# Designing a minibinder for an Ecp2 effector domain protein

The target is an Ecp2 effector protein domain-containing protein from Hypoxylaceae.

Target sequence: MKISTFLVLAFGAVTGFGVQLSEDISDGLFTAEIGSGKLKNLEMLALHERAEPADIATTPNPQFRSRIMQRKLPVTQASCSDFLFVDSADYVQSLQKLQDYCNAGPYVKSKGIIGFKVGSSVAYMCNYGKRIQCLTDELNDDMNTLNSRCHSQQKTGFVWHKGVKKTYGRSLLTETICGNI

Starting minibinder: NEEDAAEARRLTRIARSNLQEIQEENEEDKDEEYYRYQQEGIDDTAEDIEEAAEQGDLQELRRIVLVAQ

This is the structural model for those sequences.
């Protein structure tokens, strides 16, 4: 019965997606490396075997681990897909978990991606420069920018900041991310 | 206790070493906007390390080591 024709027929998924992202990848926090073929080097972090954001977040946080940067980063580009939408419930979860992780300001390696997958929905950051922090305030600002610019809280897209070489975005698992710069 | 103090010193050395690598990476960049942005994060982390080390705060030192890898 097969032929997974699904893949073959469909839409030229063969042509549009050289990345091997499938529902077989477990939900959770992941890292990957930006490069030719994009998400082909995606690694799934086992949540119970990695340092968890909760452990990071148990440190008292009154003054500061928050960054002194309260101002929005200048937006270089905000891009909305034409017709792709994250699942609302899955996206809320993926975003919440990525927010929890980035509250601690973890450094993302050079040319690294950090993201959280729930079902088909992904919230993520791309780092095109040297090691740099993922920051929840920036993530939230960029998701708000997408909500406003795309006129939708679920349409996929990203916000690129050339000055700091970072992108924050939301996508479907099957989209190519961190590919456009 | 002395076991905790020794662990705090160990974690402090690791955190400082990790941050020094990040600092050295930042010093290789000639883009002034990028350098200043990175330097703010590095400076903030350095302050956190020194405060946690001064207080002997093991939990905070463990956090800093983890996030500055």
């Amino acid at each position: 019965m097969k032929i997974s024709t699904f893949l073959v027929l469909a839409f030229g998924a063969v042509t549009g997606f050289g990345v091997q992202l499938s529902e077989d990848i477990s939900d959770g926090l992941f890292t990957a490396e930006i490069g030719s073929g994009k998400l082909k080097n995606l690694e799934m972090l086992a949540l119970h075997e990695r340092a968890e954001p909760a452990d990071i977040a148990t440190t008292p946080n009154p003054q500061f681990r928050s960054r002194i940067m309260q101002r929005k980063l200048p937006v270089t580009q905000a891009s909305c897909s034409d017709f792709l939408f994250v699942d609302s419930a899955d996206y809320v979860q993926s975003l919440q978990k990525l927010q929890d992780y980035c509250n601690a300001g973890p450094y993302v390696k050079s040319k690294g991606i950090i993201g959280f997958k729930v079902g088909s929905s992904v919230a993520y950051m791309c780092n095109y420069g040297k090691r740099i922090q993922c920051l929840t305030d920036e993530l939230n600002d960029d998701m708000n920018t997408l909500n406003s610019r795309c006129h939708s809280q679920q349409k996929t897209g990203f916000v690129w900041h050339k000055g700091v070489k970072k992108t924050y975005g939301r996508s479907l698992l099957t989209e190519t991310i961190c590919g456009n710069i | 206790n002395e076991e905790d103090a020794a662990e705090a010193r160990r974690l402090t050395r690791i955190a400082r070493s990790n941050l020094q690598e990040i600092q050295e990476e930042n010093e290789e960049d000639k883009d002034e906007e990028y350098y200043r942005y990175q330097q703010e994060g590095i400076d903030d982390t350095a302050e956190d390390i020194e405060e946690a080390a001064e207080q002997g705060d093991l939990q905070e030192l463990r956090r800093i080591v983890l996030v500055a890898q």

All structures and binding effects described here are computed, and none has been tested experimentally.

## 1. Asp44Tyr

If only improved binders merit a place in the budget, does Asp44Tyr qualify? It doesn't; predicted binding falls sharply relative to the parent, the best design so far. Binder Asp44, in helix 2, grazes target Arg67 and Ile68, and the tyrosine candidate has no reliable bound model. A bulky ring may fit poorly where a small acid sits beside an arginine.

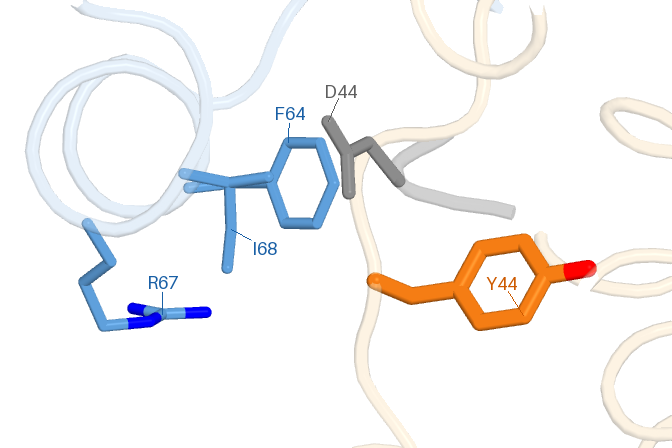
Asp44Tyr near target Phe64, Arg67 and Ile68, with the old side chain gray, the new one orange and target residues blue. Each close-up shows one of several predicted models, with close polar atoms joined by dashes; the text goes by what most predictions agree on, which may be fewer bonds.

## 2. Glu21Arg/Glu33Asp

Is binding preserved, improved or reduced following Glu21Arg/Glu33Asp? Reduced, the prediction says. In the parent, Glu21 in helix 1 forms a salt bridge with target Arg131, and Glu33 in helix 2 rests against target Gly163. Reversing one charge and shortening the other side chain leaves the binder's placement uncertain, and either substitution could be responsible.

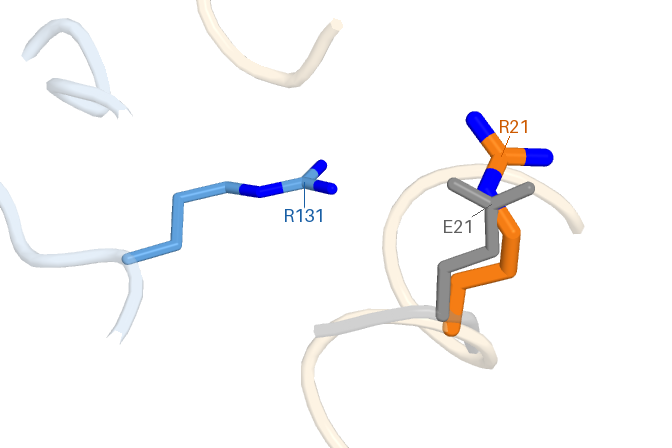
Glu21Arg beside target Arg131.

## 3. Ile22Glu

Will Ile22Glu let the binder engage the target more strongly? No, it is expected to bind far less strongly. Binder Ile22, in helix 1, nestles against target Tyr107 and Arg131; with glutamate, no convincing complex emerges. Nonpolar packing here seems to matter more than offering the arginine an opposite charge.

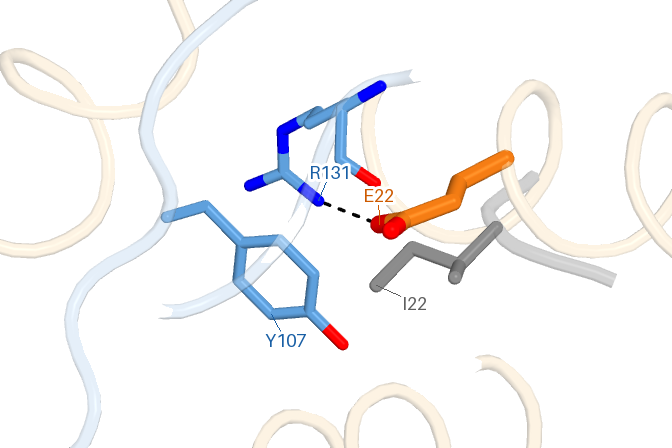
Ile22Glu beside target Tyr107 and Arg131.

## 4. Tyr34Ile/Gln59His

Would dropping Tyr34Ile/Gln59His from the panel mean missing a better binder? No, its predicted binding is about the same. Binder Tyr34, in helix 2, hydrogen-bonds to the backbone of target Lys130 and lies against Val164 and Lys165. Isoleucine keeps only the Val164 contact, suggesting that the hydrogen bond is dispensable. In helix 3, position 59 trades a glancing touch on target Thr59 for one on Asp55.

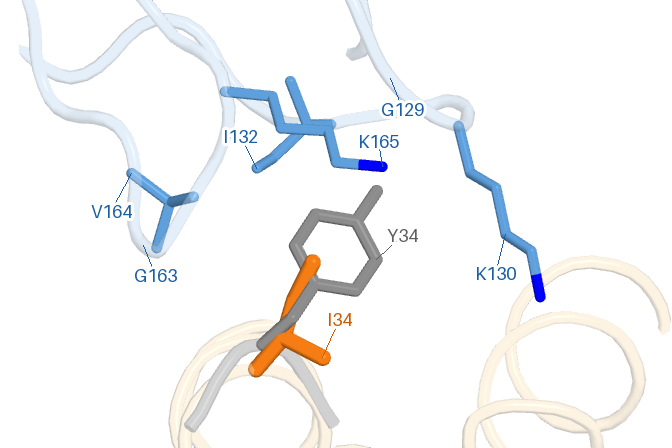
Tyr34Ile near target Lys130, Val164 and Lys165.

## 5. Ile22Lys/Glu40Ala

What is the likely effect of Ile22Lys/Glu40Ala? A large loss in predicted binding. Lysine puts a positive charge where isoleucine meets target Tyr107 and Arg131, while alanine removes the acid in helix 2 that pairs with target Arg71. The candidate cannot be placed reliably. This fits a nonpolar preference at binder position 22, although the two effects cannot be separated.

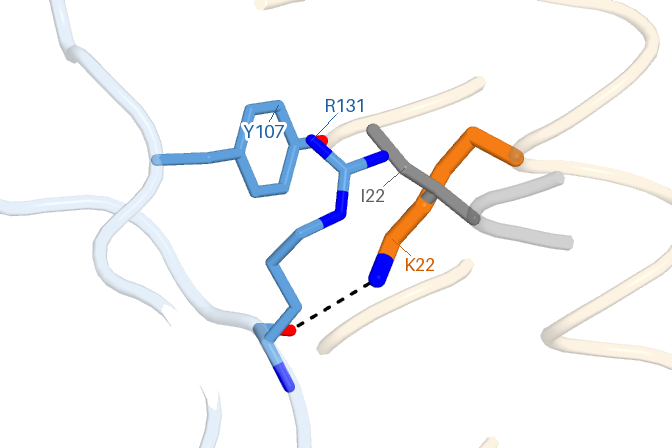
Ile22Lys beside target Tyr107 and Arg131.

## 6. Tyr34Trp

Does Tyr34Trp damage binding? It does; modeled binding suffers. The parent's tyrosine contacts target Lys130, Val164 and Lys165, whereas tryptophan yields no trustworthy arrangement. Because the isoleucine candidate also lacks the hydroxyl yet holds up, the larger ring system is the more plausible problem.

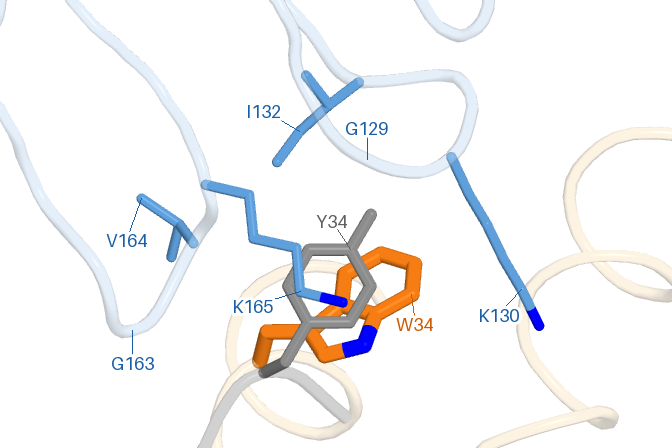
Tyr34Trp near target Lys130, Val164 and Lys165.

## 7. Glu40Asp

Does Glu40Asp earn a place in a budget reserved for improvements? It doesn't; predicted binding is flat. Aspartate keeps the charge but is one carbon shorter, and it loses the salt bridge to target Arg71 without finding a lasting replacement. That bridge appears to contribute little.

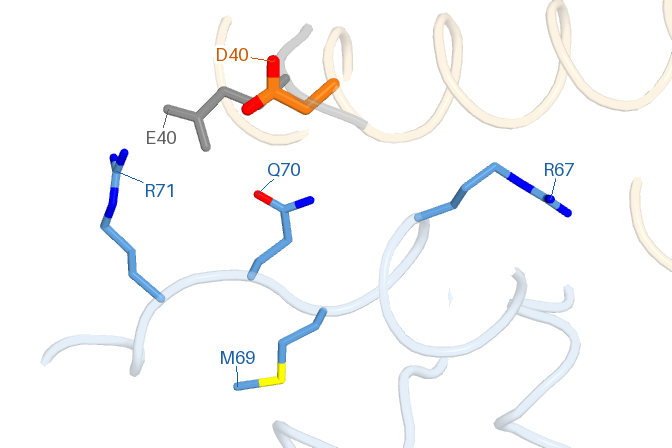
Glu40Asp near target Arg67 and Arg71.

## 8. Asp44Val/Gln69His

Does Asp44Val/Gln69His preserve, improve or reduce binding? It greatly reduces computed binding. Both original residues make only light contacts: Asp44 with target Arg67 and Ile68, and the binder's terminal Gln69 with target Tyr107 and Arg131. The candidate has no dependable bound structure. Losing the acid at 44 again is suggestive, but histidine may share the blame.

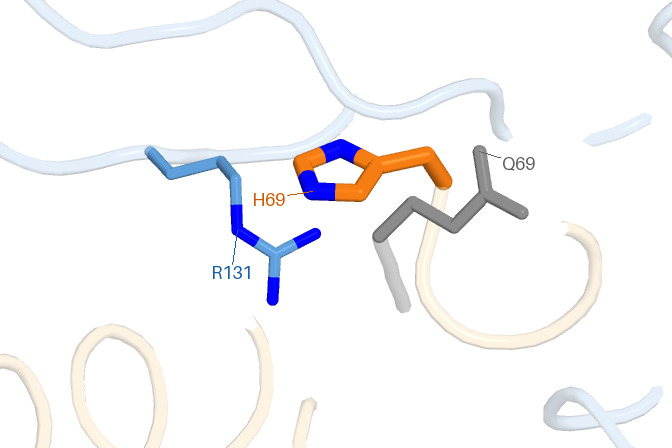
Gln69His beside target Arg131.

## 9. Gln38Asp

Will Gln38Asp strengthen the binder's hold? No, the predicted hold is much weaker. Binder Gln38, in helix 2, hydrogen-bonds to the backbone of target Arg131 and leans on Ile132. Aspartate is shorter and cannot donate a side-chain hydrogen bond, which may explain why no credible complex results.

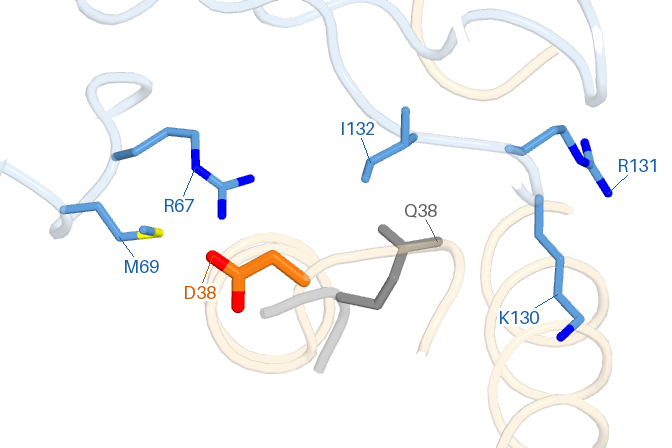
Gln38Asp, laid onto the parent's pose, near target Lys130, Arg131 and Ile132.

## 10. Glu33Ile/Leu66Arg

Would leaving out Glu33Ile/Leu66Arg sacrifice a better binder? No, its expected binding declines steeply. The parent's Glu33 sits against target Gly163, and Leu66 in helix 3 just reaches target Ile56. After both substitutions, the binding position is uncertain. Arginine may dislike leucine's nonpolar surroundings, but these sparse contacts do not identify the cause.

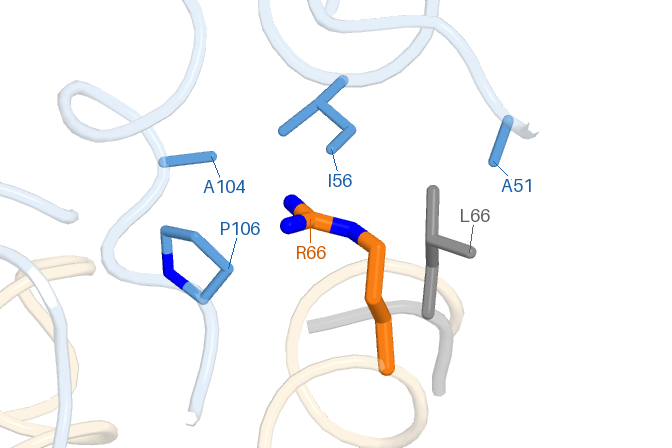
Leu66Arg, laid onto the parent's pose, near target Ala51, Ile56, Ala104 and Pro106.

## 11. Glu60Ala

What is Glu60Ala likely to do? It brings a gain in predicted binding, and this candidate becomes the parent. Neither residue at this helix 3 position touches the target consistently, so direct contacts do not explain the gain. The binder does shift on the target, and the small, helix-friendly alanine may permit a better seating.

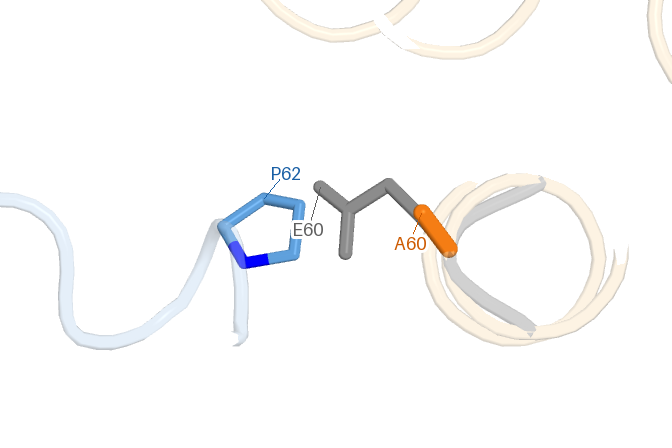
Glu60Ala near target Pro62, with the old binder laid onto the new pose.

## 12. Asp48Met

Is Asp48Met harmful to binding? It isn't; modeled binding improves, and methionine joins Ala60 in the new parent. Binder Asp48, in helix 2, forms salt bridges with target Arg65 and Arg67. Methionine gives these up to lie against target Phe64, and binder Asp44 gains packing with target Ile68. Covering an aromatic ring with a flexible nonpolar chain is apparently worth more than those charge pairs.

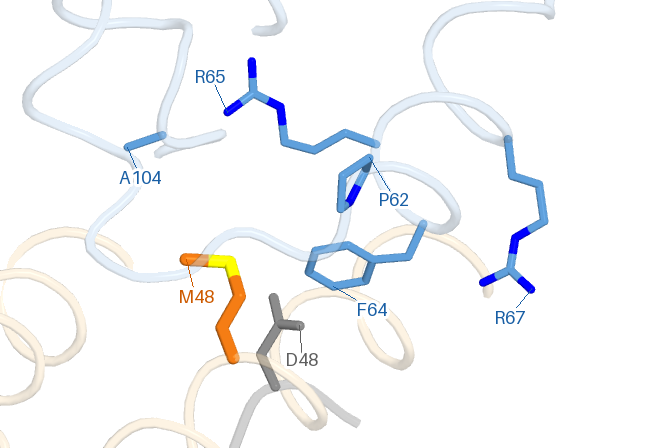
Asp48Met near target Phe64, Arg65 and Arg67.

## 13. Leu19Phe/Asp44Leu

With room only for stronger binders, does Leu19Phe/Asp44Leu make the cut? It doesn't; predicted binding drops heavily. In helix 1, phenylalanine turns leucine's faint contact with target Tyr107 into real packing, while binder position 44 switches from target Ile68 to Arg67. Neither substitution is isolated, but every candidate lacking Asp44 has fared badly, hinting that its charge suits this basic neighborhood.

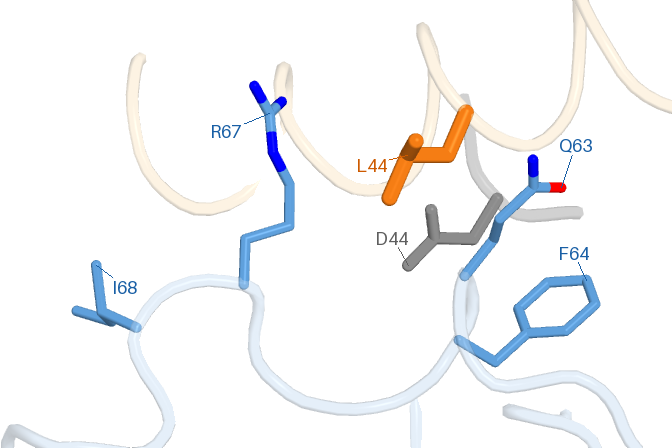
Asp44Leu near target Phe64, Arg67 and Ile68.

## 14. Glu28Arg

Following Glu28Arg, is binding preserved, improved or reduced? Greatly reduced, according to the model. Binder Glu28, at the end of helix 1, forms a salt bridge with target Lys130; arginine only brushes that lysine. Replacing attraction with a like charge probably accounts for the loss.

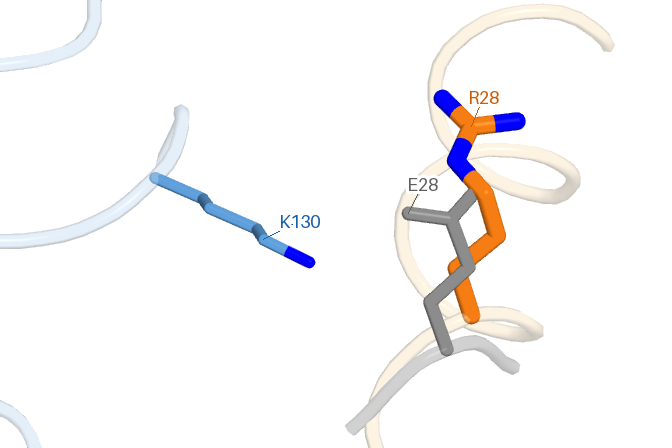
Glu28Arg beside target Lys130.

## 15. Lys30Asp/Val67Ile

Will Lys30Asp/Val67Ile make the binder engage more strongly? Yes, it is predicted to, and both substitutions pass into the new parent. In helix 3, isoleucine retains valine's packing with target Pro106 and backbone hydrogen bond to Tyr107, and also reaches Ala104. Binder Gln59 gains a hydrogen bond to target Asp55, while binder Tyr37 loses packing with Glu138.

Loop position 30 has no persistent target contact either way, though an acid may complement the target's nearby lysines. Neither substitution can take sole credit.

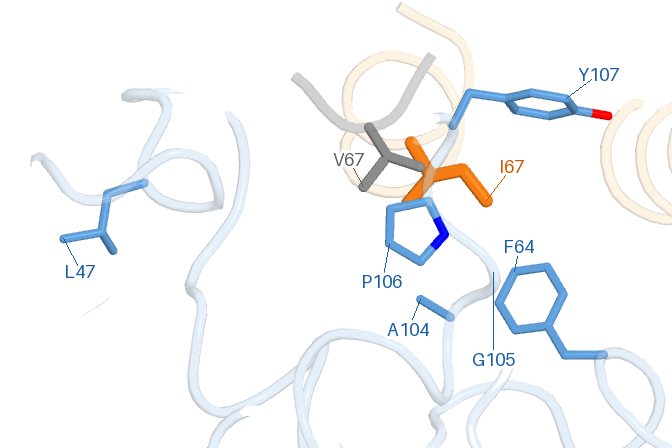
Val67Ile near target Ala104, Pro106 and Tyr107.

## 16. Ile67Leu

Would a better binder be missed by omitting Ile67Leu? No, computed binding declines. Leucine keeps the same contacts with target Ala104, Pro106 and Tyr107. Elsewhere, binder Tyr37 exchanges packing with target Arg71 for Glu138, and binder Gln59 and Leu66 lose their respective contacts with target Asp55 and His48. Branching next to the backbone, as in isoleucine, may seat helix 3 better.

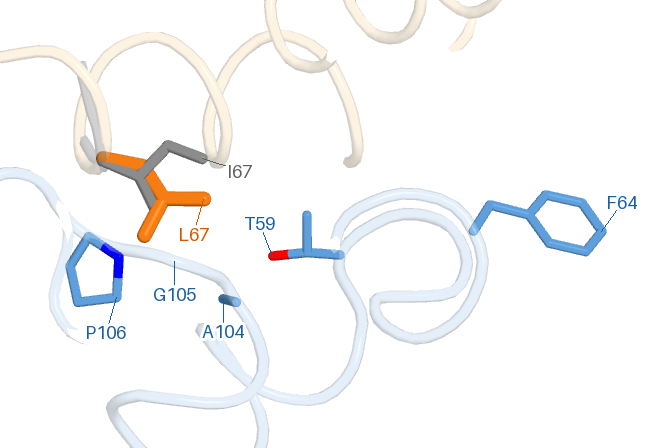
Ile67Leu near target Ala104, Gly105 and Pro106.

## 17. Ala8Leu/Thr45Asn

What effect is likely from Ala8Leu/Thr45Asn? A loss in predicted binding. Position 8 in helix 1 makes no stable target contact before or after. In helix 2, Thr45 skims target Tyr107 and Gln133, whereas asparagine hydrogen-bonds to Tyr107, and the binder's Ala68 backbone gains a bond to target Arg131.

However, binder Tyr37, Glu47 and Leu66 lose contacts with target Arg71, Arg67 and His48, respectively. These losses may outweigh the new bonds, whichever substitution causes them.

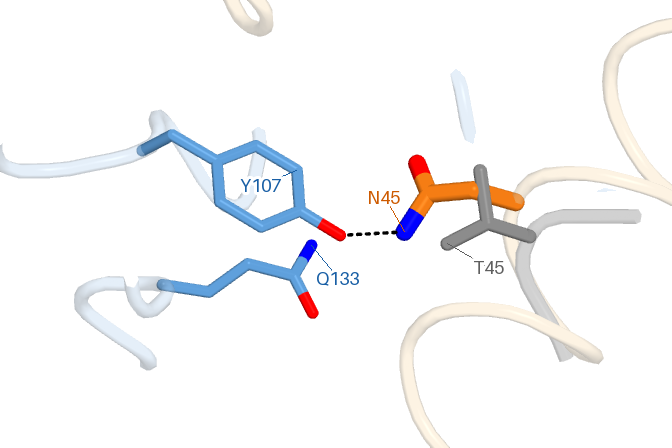
Thr45Asn beside target Tyr107 and Gln133.

## 18. Glu21Arg

Does Glu21Arg alone impair binding? It doesn't; predicted binding is stable, and the parent stays. The salt bridge to target Arg131 gives way to two neighboring positive charges, and binder Leu66 loses contact with target His48. The contacts do not explain this tolerance. It casts suspicion on Glu33Asp in candidate 2, although that candidate has a different parent.

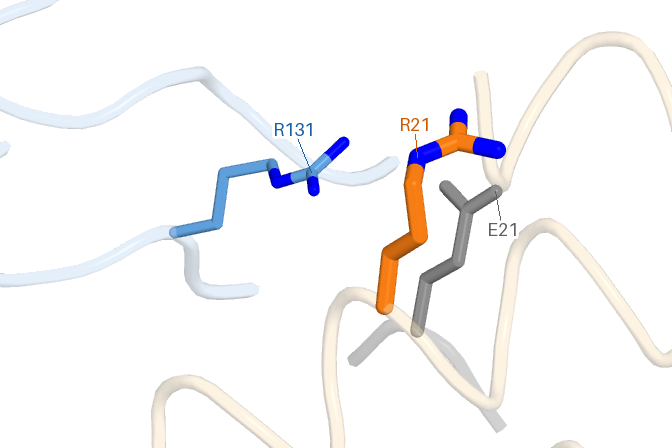
Glu21Arg next to target Arg131.

## What this target wants from a binder

The best design is candidate 15, which carries Lys30Asp/Asp48Met/Glu60Ala/Val67Ile. It is predicted to bind far better than the start, with a confidently modeled interface.

Final sequence: NEEDAAEARRLTRIARSNLQEIQEENEEDDDEEYYRYQQEGIDDTAEMIEEAAEQGDLQALRRIVLIAQ

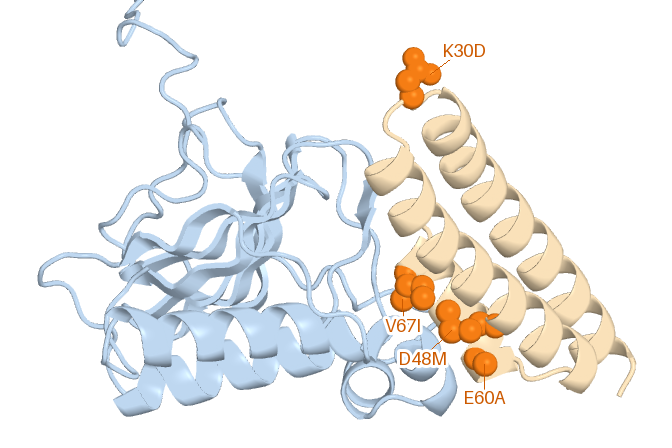
The final complex, with the target pale blue, the binder pale orange and side chains that differ from the start as orange spheres.

The predictions favor well-fitted nonpolar side chains at three binder positions: Ile22 against target Tyr107 and Arg131, Met48 against Phe64, and Ile67 against Ala104 and Pro106. In helix 2, they favor Gln38 for its bond to the target's Arg131 backbone, and tyrosine or perhaps isoleucine at 34 against Val164. Binder Tyr37 spans target Arg71, Leu73, Ile132 and Val164 and hydrogen-bonds to Glu138 and Lys166, though no candidate tests its importance.

Acids suit this arginine- and lysine-rich surface selectively. The models favor keeping binder Glu28 near target Lys130 and Asp44 near Arg67, while the salt bridges from binder Glu21 and Glu40 appear expendable. Alanine is preferred to glutamate at binder position 60, despite making no steady contact.

The predictions argue against a charge at binder position 22, arginine at 28, tryptophan at 34, aspartate at 38, leucine at 67 and, with less direct evidence, hydrophobic replacements in general at 44.